Design review of a nanobody against ribonuclease VapC

The target is ribonuclease VapC from Pseudomonadota, a member of a family of toxins in bacterial toxin-antitoxin systems.

Target sequence: MVKPLFDTNVLVDYLNAVPEARTELQRYTEKAISIITWMEVMVGVNQDLEAATRSFLSGFDLIGVDERIAERAVSLRRNHRIKLPDAIIRATAQVHAMLLVTRNIRDFPAGDPGIRAPYKL

Starting nanobody: QLQLQESGPGLVKPSETLSLTCTVSGGSVGGYFALWGWIRQPPGKGLEWIGHIIASGKARYNPSLENRVTISVDTSKNQFSLKLSSVTAADTAVYYCARLLVFNLEISHRGQGTLVTVSS

In silico complex, binder last:
């Protein structure tokens, strides 16, 4: 079974009670996020929600940035002019053979079969 | 589906307390990640954040109002409320209740608003 790696925008949608995001997260029993996504969510969330958010994030496998991911992210950044945080997230999914799940497919290279965009807002 | 509706008196005398209730339908005020807010718009001016509350009862307020404002939540009635004490004409505004986005306090959903006039 292909394991999902969720992009930041899907997690933020879930926190904002977007029903489509909840449905998408419920499709999978095992799921991952990049350390970049963890940091982006924790930096942005309202301080009164921090504890609940940390508990929510603990339900994901957290994947750090190693040399393989870093090298892949550099290549993606150079070749496709995507922002470095997005390049790291995509590289993480590629290195670990995971399905990248995102709301905004335009942040990533066109036609990438390893990317799922399950809903639009 | 989520809907918010303000209720309360439209006319309040100076020095008295403005009291409003927001009734939520199509969702729960008890949600783990919900920020329930009060916002107002004085005539001819922009929106001003008054404060917000989470289901546990923890509230935060605009520093300019914090000595006069109380926000509370009643999960059994699926409501949250605003009290603003010692009102003056400067508190005349359209008051909105809202669900706020988790990152930046922008409005996710809001009621139609209710005009509260402070006048003798």
């Amino acid at each position: 079974m292909v394991k999902p790696l969720f992009d930041t925008n899907v997690l933020v949608d879930y926190l904002n009670a977007v029903p489509e995001a909840r449905t998408e997260l419920q499709r999978y029993t095992e799921k991952a996020i990049s350390i970049i996504t963890w940091m982006e969510v924790m930096v942005g969330v309202n301080q009164d929600l921090e504890a609940a958010t940390r508990s929510f994030l603990s339900g994901f496998d957290l994947i750090g940035v190693d040399e393989r991911i870093a090298e892949r992210a550099v290549s993606l950044r150079r070749n496709h002019r995507i922002k470095l945080p997005d390049a790291i997230i995509r590289a993480t999914a590629q290195v670990h053979a995971m399905l990248l799940v995102t709301r905004n497919i335009r942040d990533f290279p066109a036609g990438d079969p390893g990317i799922r965009a399950p809903y639009k807002l | 589906q989520l809907q918010l509706q303000e209720s309360g008196p439209g006319l309040v005398k100076p020095s008295e307390t403005l009291s409003l209730t927001c009734t939520v339908s199509g969702g729960s005020v008890g949600g783990y990640f919900a920020l329930w807010g009060w916002i107002r718009q004085p005539p001819g001016k922009g929106l001003e954040w008054i404060g917000h509350i989470i289901a546990s009862g923890k509230a935060r307020y605009n520093p300019s109002l914090e000595n006069r404002v109380t926000i509370s939540v009643d999960t059994s009635k699926n409501q949250f409320s605003l009290k603003l004490s010692s009102v003056t004409a400067a508190d005349t505004a359209v008051y909105y209740c809202a669900r706020l986005l988790v990152f930046n306090l922008e409005i996710s959903h809001r009621g139609q608003g209710t005009l509260v006039t402070v006048s003798s």

The site on VapC combines helix residues Val12, Tyr14, Leu15, Asn16, Gly44, Ala52 and Phe56 with loop residues Ala17, Val45, Asn46, Asp48 and Leu49. Numbering runs sequentially along each chain and follows no antibody scheme. All structures and outcomes here are computed, not measured, with each effect judged by comparing predicted interfaces. Every trial alters the best design so far, called the incumbent, and is compared with it.

Trial 1. The binder's CDR3 takes histidine in place of Arg99 and tyrosine in place of Phe103. Arg99 hydrogen-bonds to the backbone of target Asn16, while Phe103 lies against target Val12, Val41, Gly44 and Val45. The pair gives a predicted loss. The variant cannot be placed reliably on VapC, and neither change can be blamed separately.

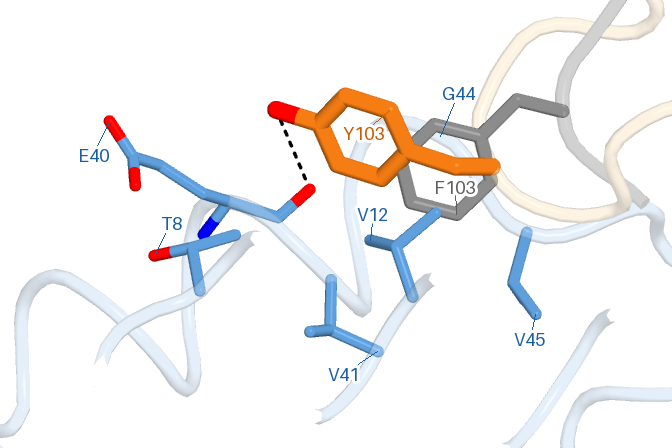
Tyrosine in place of binder Phe103 near target Val12, Val41, Gly44 and Val45, with the old side chain gray, the new one orange and target residues blue. Throughout, dashed lines are the polar contacts of just the one model drawn; a bond that most other predictions lack is treated as absent in the text.

Trial 2. The change is threonine in place of Phe33, a CDR1 residue that rests on target Tyr14, Leu15, Ala52 and Phe56. A loss is predicted, and the binding position becomes uncertain. Threonine is probably too small to cover this hydrophobic patch as a ring does.

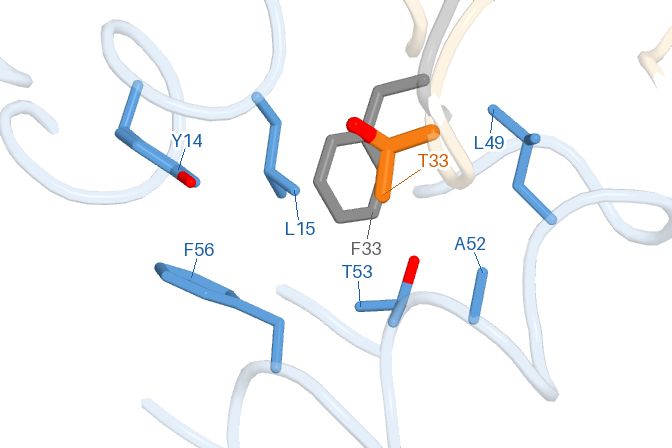
Threonine in place of binder Phe33, beside target Tyr14, Leu15, Ala52 and Phe56.

Trial 3. Tryptophan goes in place of Arg99, the binder's hydrogen-bond partner for the backbone of target Asn16. The result is a predicted loss, with no dependable model of the complex. A rigid indole may be unable to reach the backbone as flexible arginine does.

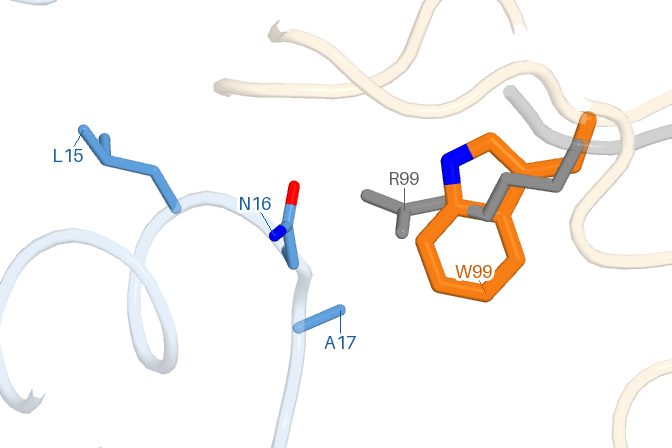
Tryptophan in place of binder Arg99, near target Leu15, Asn16 and Ala17.

Trial 4. CDR2 receives tyrosine in place of Arg60, which touches target Gln47 and Asp48 and forms a salt bridge with the latter. This comes out as a predicted loss, so the starting design remains the incumbent. No trustworthy pose emerges, but a neutral tyrosine cannot supply the charge pairing, which is a plausible cause.

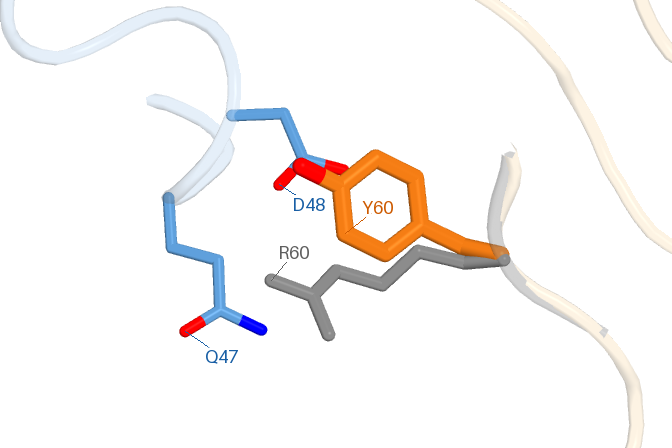
Tyrosine in place of binder Arg60, overlaid on the earlier design's pose beside target Gln47 and Asp48.

Trial 5. The binder takes asparagine in place of Phe103, whose ring contacts target Val12, Val41, Gly44 and Val45. The predicted gain is large, and this variant becomes the incumbent. Asn103 keeps the Val12 contact and adds a hydrogen bond to target Asn16. Elsewhere, binder Phe33 slips off target Tyr14, and binder Arg60 loses its close packing with target Asp48. A compact amide with a polar partner seems to suit this spot better than a bulky ring, even though it touches less of the target.

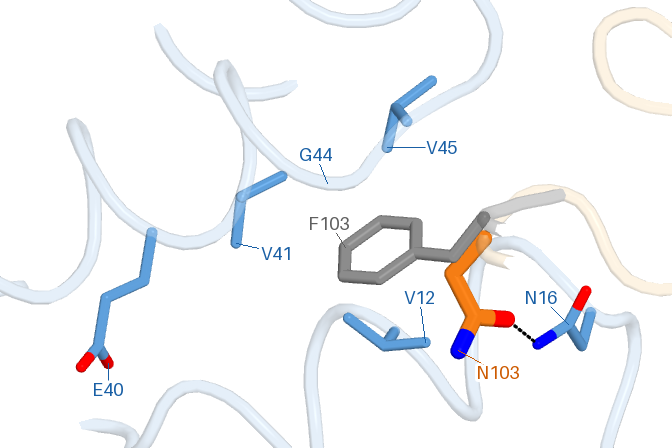
Asparagine in place of binder Phe103, among target Val12, Asn16, Val41, Gly44 and Val45.

Trial 6. CDR3 takes leucine in place of Arg99 and isoleucine in place of Leu101. In the incumbent, Arg99 only grazes target Leu15, Asn16 and Ala17, while Leu101 sits against Asn16. A large loss is predicted, and the complex has no reliable arrangement. Either the removed charge or the new branch near the backbone could disturb the loop, but the trial does not separate them.

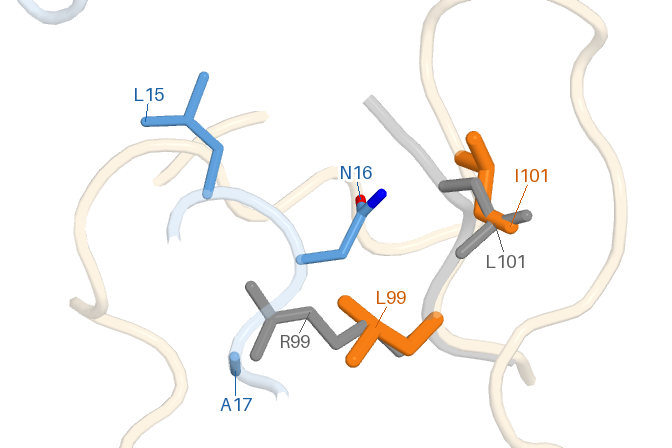
Leucine in place of binder Arg99 and isoleucine in place of Leu101, overlaid on the earlier design's pose near target Leu15, Asn16 and Ala17.

Trial 7. The changes are threonine in place of Ile54 in CDR2 and phenylalanine in place of Val102 in CDR3. Ile54 lightly brushes target Asp48 and Leu49. Val102 nestles among target Leu15, Asn16 and Leu49, and its backbone hydrogen-bonds to Asn16 and to the backbone of target Asn46. Together they bring a large predicted loss, with no credible pose. A ring may crowd this position and pull the backbone from its partners, though the threonine could also contribute.

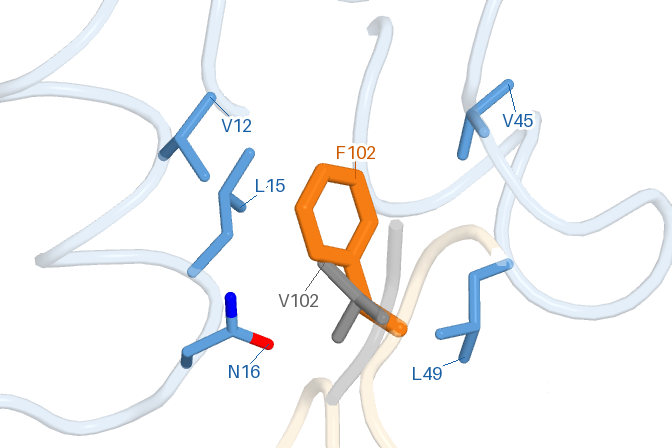
Phenylalanine in place of binder Val102, among target Val12, Leu15, Asn16, Val45 and Leu49.

Trial 8. Tyrosine goes in place of binder Phe33, which now contacts target Leu15, Ala52 and Phe56. A gain is predicted, and the change is carried forward. Tyr33 holds those contacts and also reaches target Tyr14, while binder Val102 picks up target Val45. The likely benefit is a ring with a little more reach, since no hydrogen bond from the hydroxyl is seen.

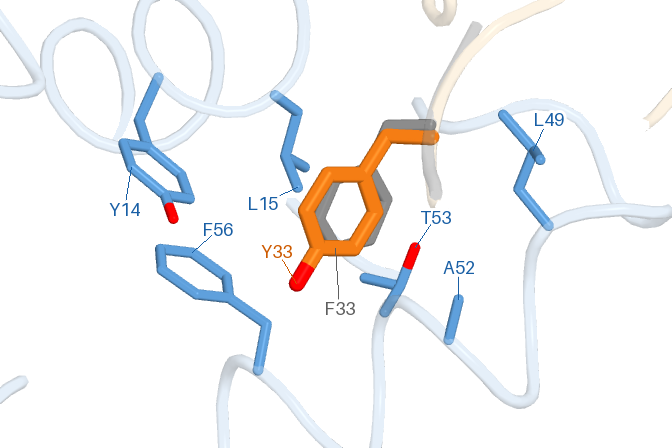
Tyrosine in place of binder Phe33, facing target Tyr14, Leu15, Ala52 and Phe56.

Trial 9. The binder takes phenylalanine in place of Tyr33 and lysine in place of Arg60. Tyr33 covers target Tyr14, Leu15, Ala52 and Phe56, and Arg60 both leans on target Asp48 and forms a salt bridge with it. The predicted loss is large. Phe33 gives up Tyr14, Lys60 keeps only the salt bridge, and binder Val102 no longer packs against target Asn16. The fit appears to loosen in several places at once.

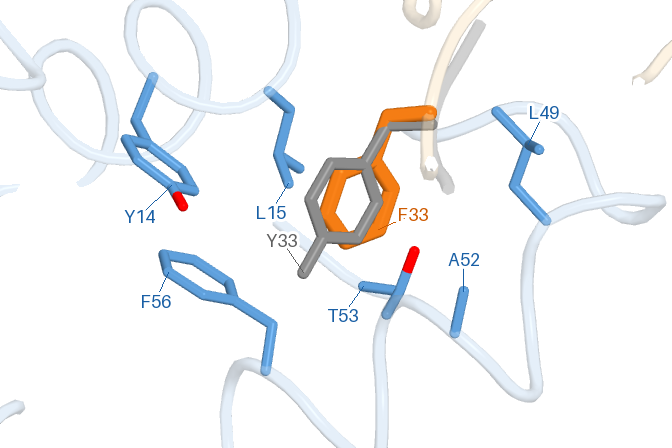
Phenylalanine in place of binder Tyr33, beside target Tyr14, Leu15, Ala52 and Phe56.

Trial 10. The sole change is lysine in place of Arg60, the binder's packing and salt-bridge partner for target Asp48. It yields a predicted loss. Lys60 retains the salt bridge without the packing, suggesting that arginine's broad guanidinium group offers something beyond charge. The loss is smaller than in trial 9, consistent with both changes mattering there.

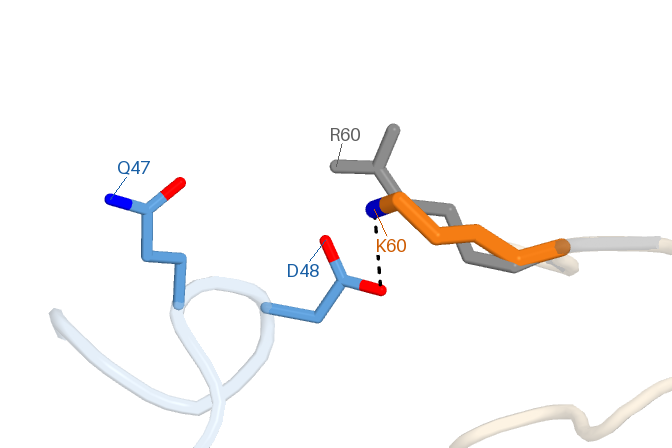
Lysine in place of binder Arg60, next to target Gln47 and Asp48.

Trial 11. CDR1 receives methionine in place of Tyr32, which makes only glancing contact with target Leu49 and Ala52. The prediction is essentially unchanged, and the incumbent stays. Met32 is just as peripheral, which probably explains the tolerance. Binder Arg60 gains a contact with target Gln47, while binder Val102 loses its contact with target Val45.

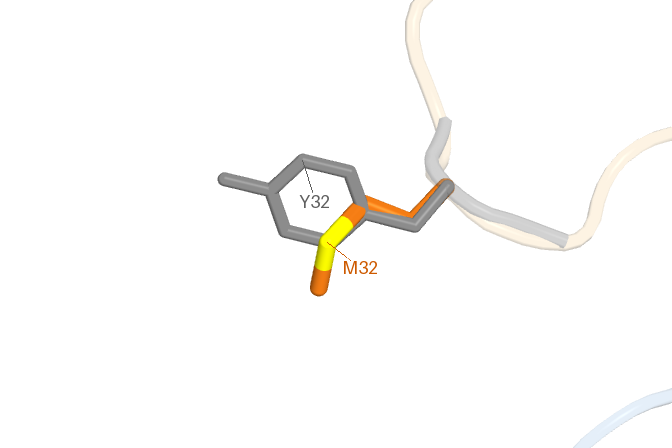
Methionine in place of binder Tyr32, with no target residue close enough to be drawn.

Trial 12. Isoleucine goes in place of both Tyr32 and Leu35 in CDR1. Tyr32 skims target Leu49 and Ala52, and Leu35 rests on target Asn46 and Leu49. The pair earns a predicted gain, and both changes join the incumbent. Each isoleucine has the same contacts as its predecessor, but binder Ile54 now settles against target Leu49. Better nonpolar packing around that leucine may be the reason, although neither change can be credited alone.

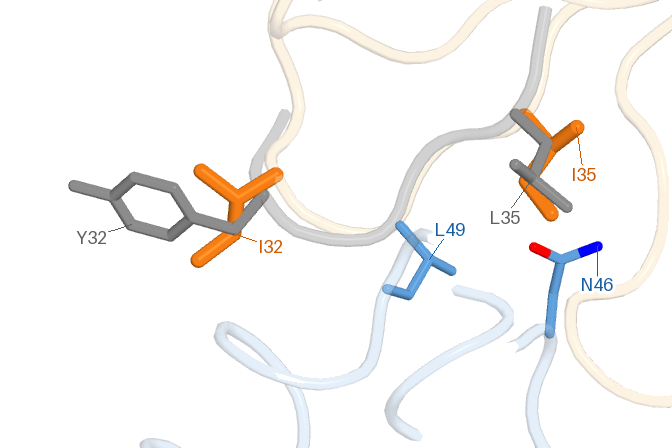
Isoleucine in place of binder Leu35 and Tyr32, with target Asn46 and Leu49.

Trial 13. CDR3 takes isoleucine in place of both Leu101 and Val102. Leu101 touches target Asn16, while Val102 contacts target Leu15, Asn16, Val45 and Leu49 and makes backbone hydrogen bonds to Asn16 and Asn46. A large predicted loss follows. Both new residues preserve these interactions, but neighboring Asn103 loses its contact with target Val12 and its hydrogen bond to Asn16, touching target Gly44 instead. Binder Arg60 also gains contact with target Gln47. The altered side-chain shapes may nudge Asn103 out of position.

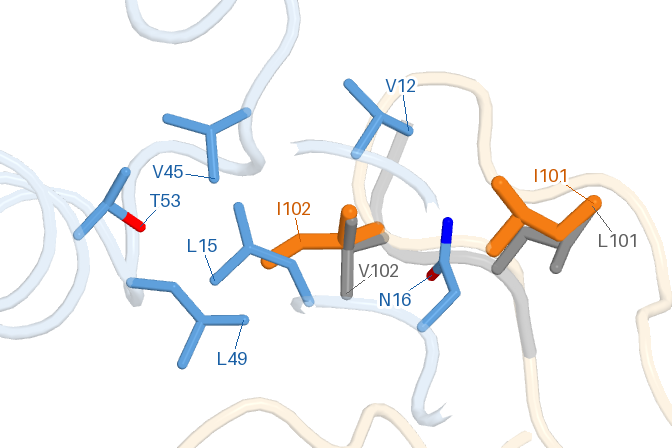
Isoleucine in place of binder Val102 and Leu101, near target Val12, Leu15, Asn16, Val45 and Leu49.

Trial 14. The change is asparagine in place of His52, a CDR2 residue in marginal contact with target Asn46 and Asp48. The predicted effect is neutral, so histidine is retained. Asn52 makes no consistent contact with VapC, and the position seems to contribute little directly.

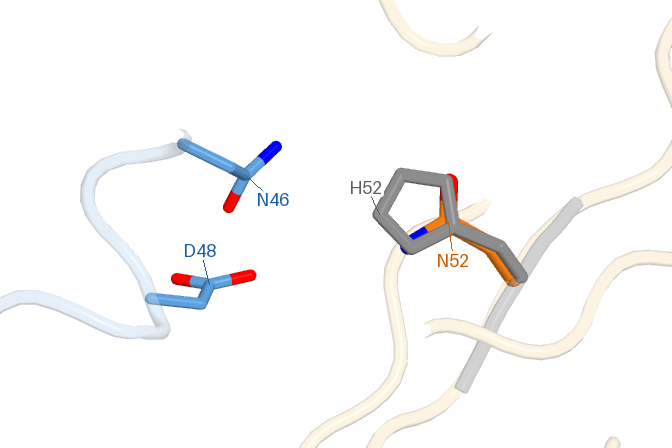
Asparagine in place of binder His52, near target Asn46 and Asp48.

Trial 15. Phenylalanine in place of Tyr33 and lysine in place of Arg60 are now tried on the incumbent that carries Ile32 and Ile35. Here Tyr33 lies on target Tyr14, Leu15, Ala52 and Phe56, and Arg60 forms a salt bridge with target Asp48. The outcome is a predicted loss. Phe33 keeps Leu15 and Ala52 but trades Tyr14 and Phe56 for target Thr53. Lys60 maintains the salt bridge, and binder Lys58 gains one to Asp48 as well. The added charge pairing apparently cannot offset the shifted ring, the missing arginine or both.

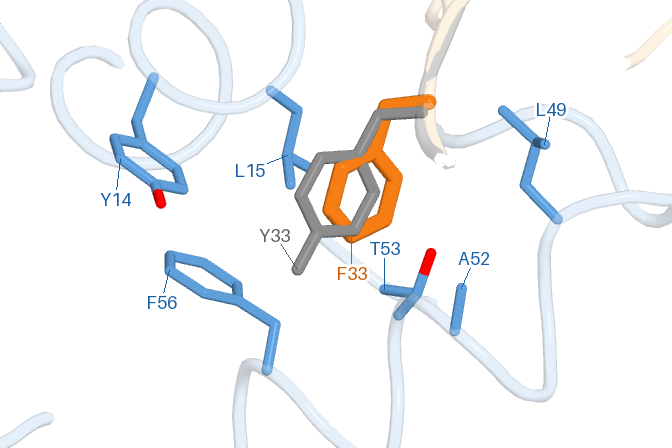
Phenylalanine in place of binder Tyr33, with target Tyr14, Leu15, Ala52, Thr53 and Phe56.

Trial 16. The binder takes threonine in place of Tyr33, whose ring spans target Tyr14, Leu15, Ala52 and Phe56. The prediction shows a loss. Thr33 touches Leu15 and hydrogen-bonds to its backbone but leaves the rest of the patch, while binder Ile32 gains contact with target Ala52. In keeping with trial 2, aromatic coverage seems worth more here than a short polar side chain, even one with a hydrogen bond.

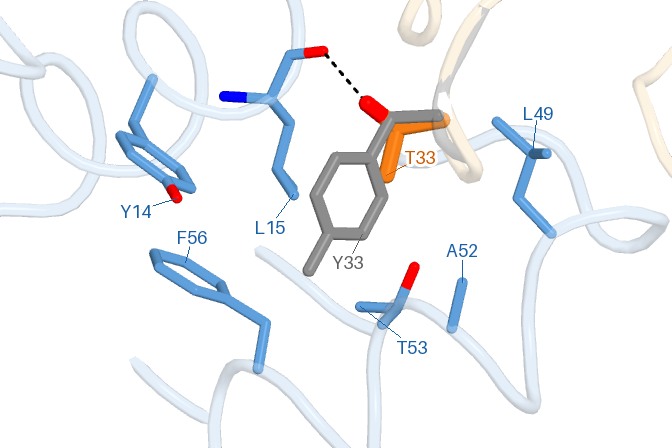
Threonine in place of binder Tyr33, beside target Tyr14, Leu15, Ala52 and Phe56.

The best design overall is the incumbent from trial 12, which differs from the start by Ile32, Tyr33, Ile35 and Asn103. It shows a large predicted gain over the starting nanobody, and its interface is modelled with confidence.

Final nanobody: QLQLQESGPGLVKPSETLSLTCTVSGGSVGGIYAIWGWIRQPPGKGLEWIGHIIASGKARYNPSLENRVTISVDTSKNQFSLKLSSVTAADTAVYYCARLLVNNLEISHRGQGTLVTVSS

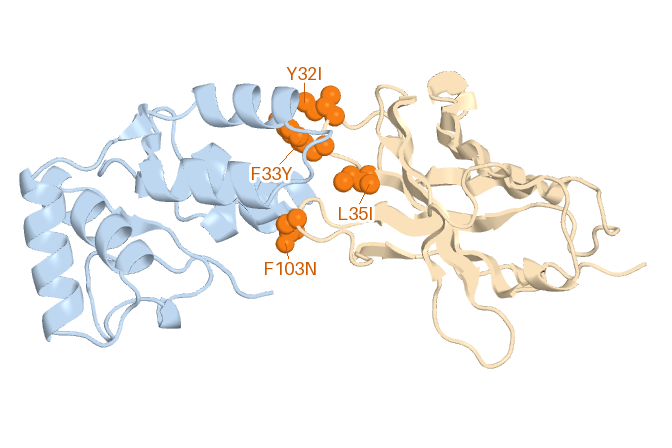
The whole final complex, with the target pale blue, the binder pale orange and the side chains that differ from the start as orange spheres.

The predictions favor a binder whose CDR3 fits closely around target Asn16. Leu101 rests against that residue, Val102 fills a mostly nonpolar space while its backbone bonds to target Asn16 and Asn46, and Asn103 supplies a small hydrogen-bonding side chain. In CDR1, position 33 does best with an aromatic ring, preferably tyrosine, across target Tyr14, Leu15, Ala52 and Phe56. Binder Ile35 and Ile54 provide aliphatic packing on target Leu49, while binder Lys58 and Arg60 meet target Asp48, with arginine preferred at 60. Binder positions 32 and 52 tolerate the replacements tried.

On the binder, the predictions argue against phenylalanine at 103, threonine at 33, and tyrosine or lysine at 60. They also favor keeping Arg99 despite its light contact, since every variant lacking it fares worse, although only tryptophan is tested alone. Larger side chains at 102, isoleucine at 101 and threonine at 54 all call for caution, with the caveat that their predicted losses come only from paired changes.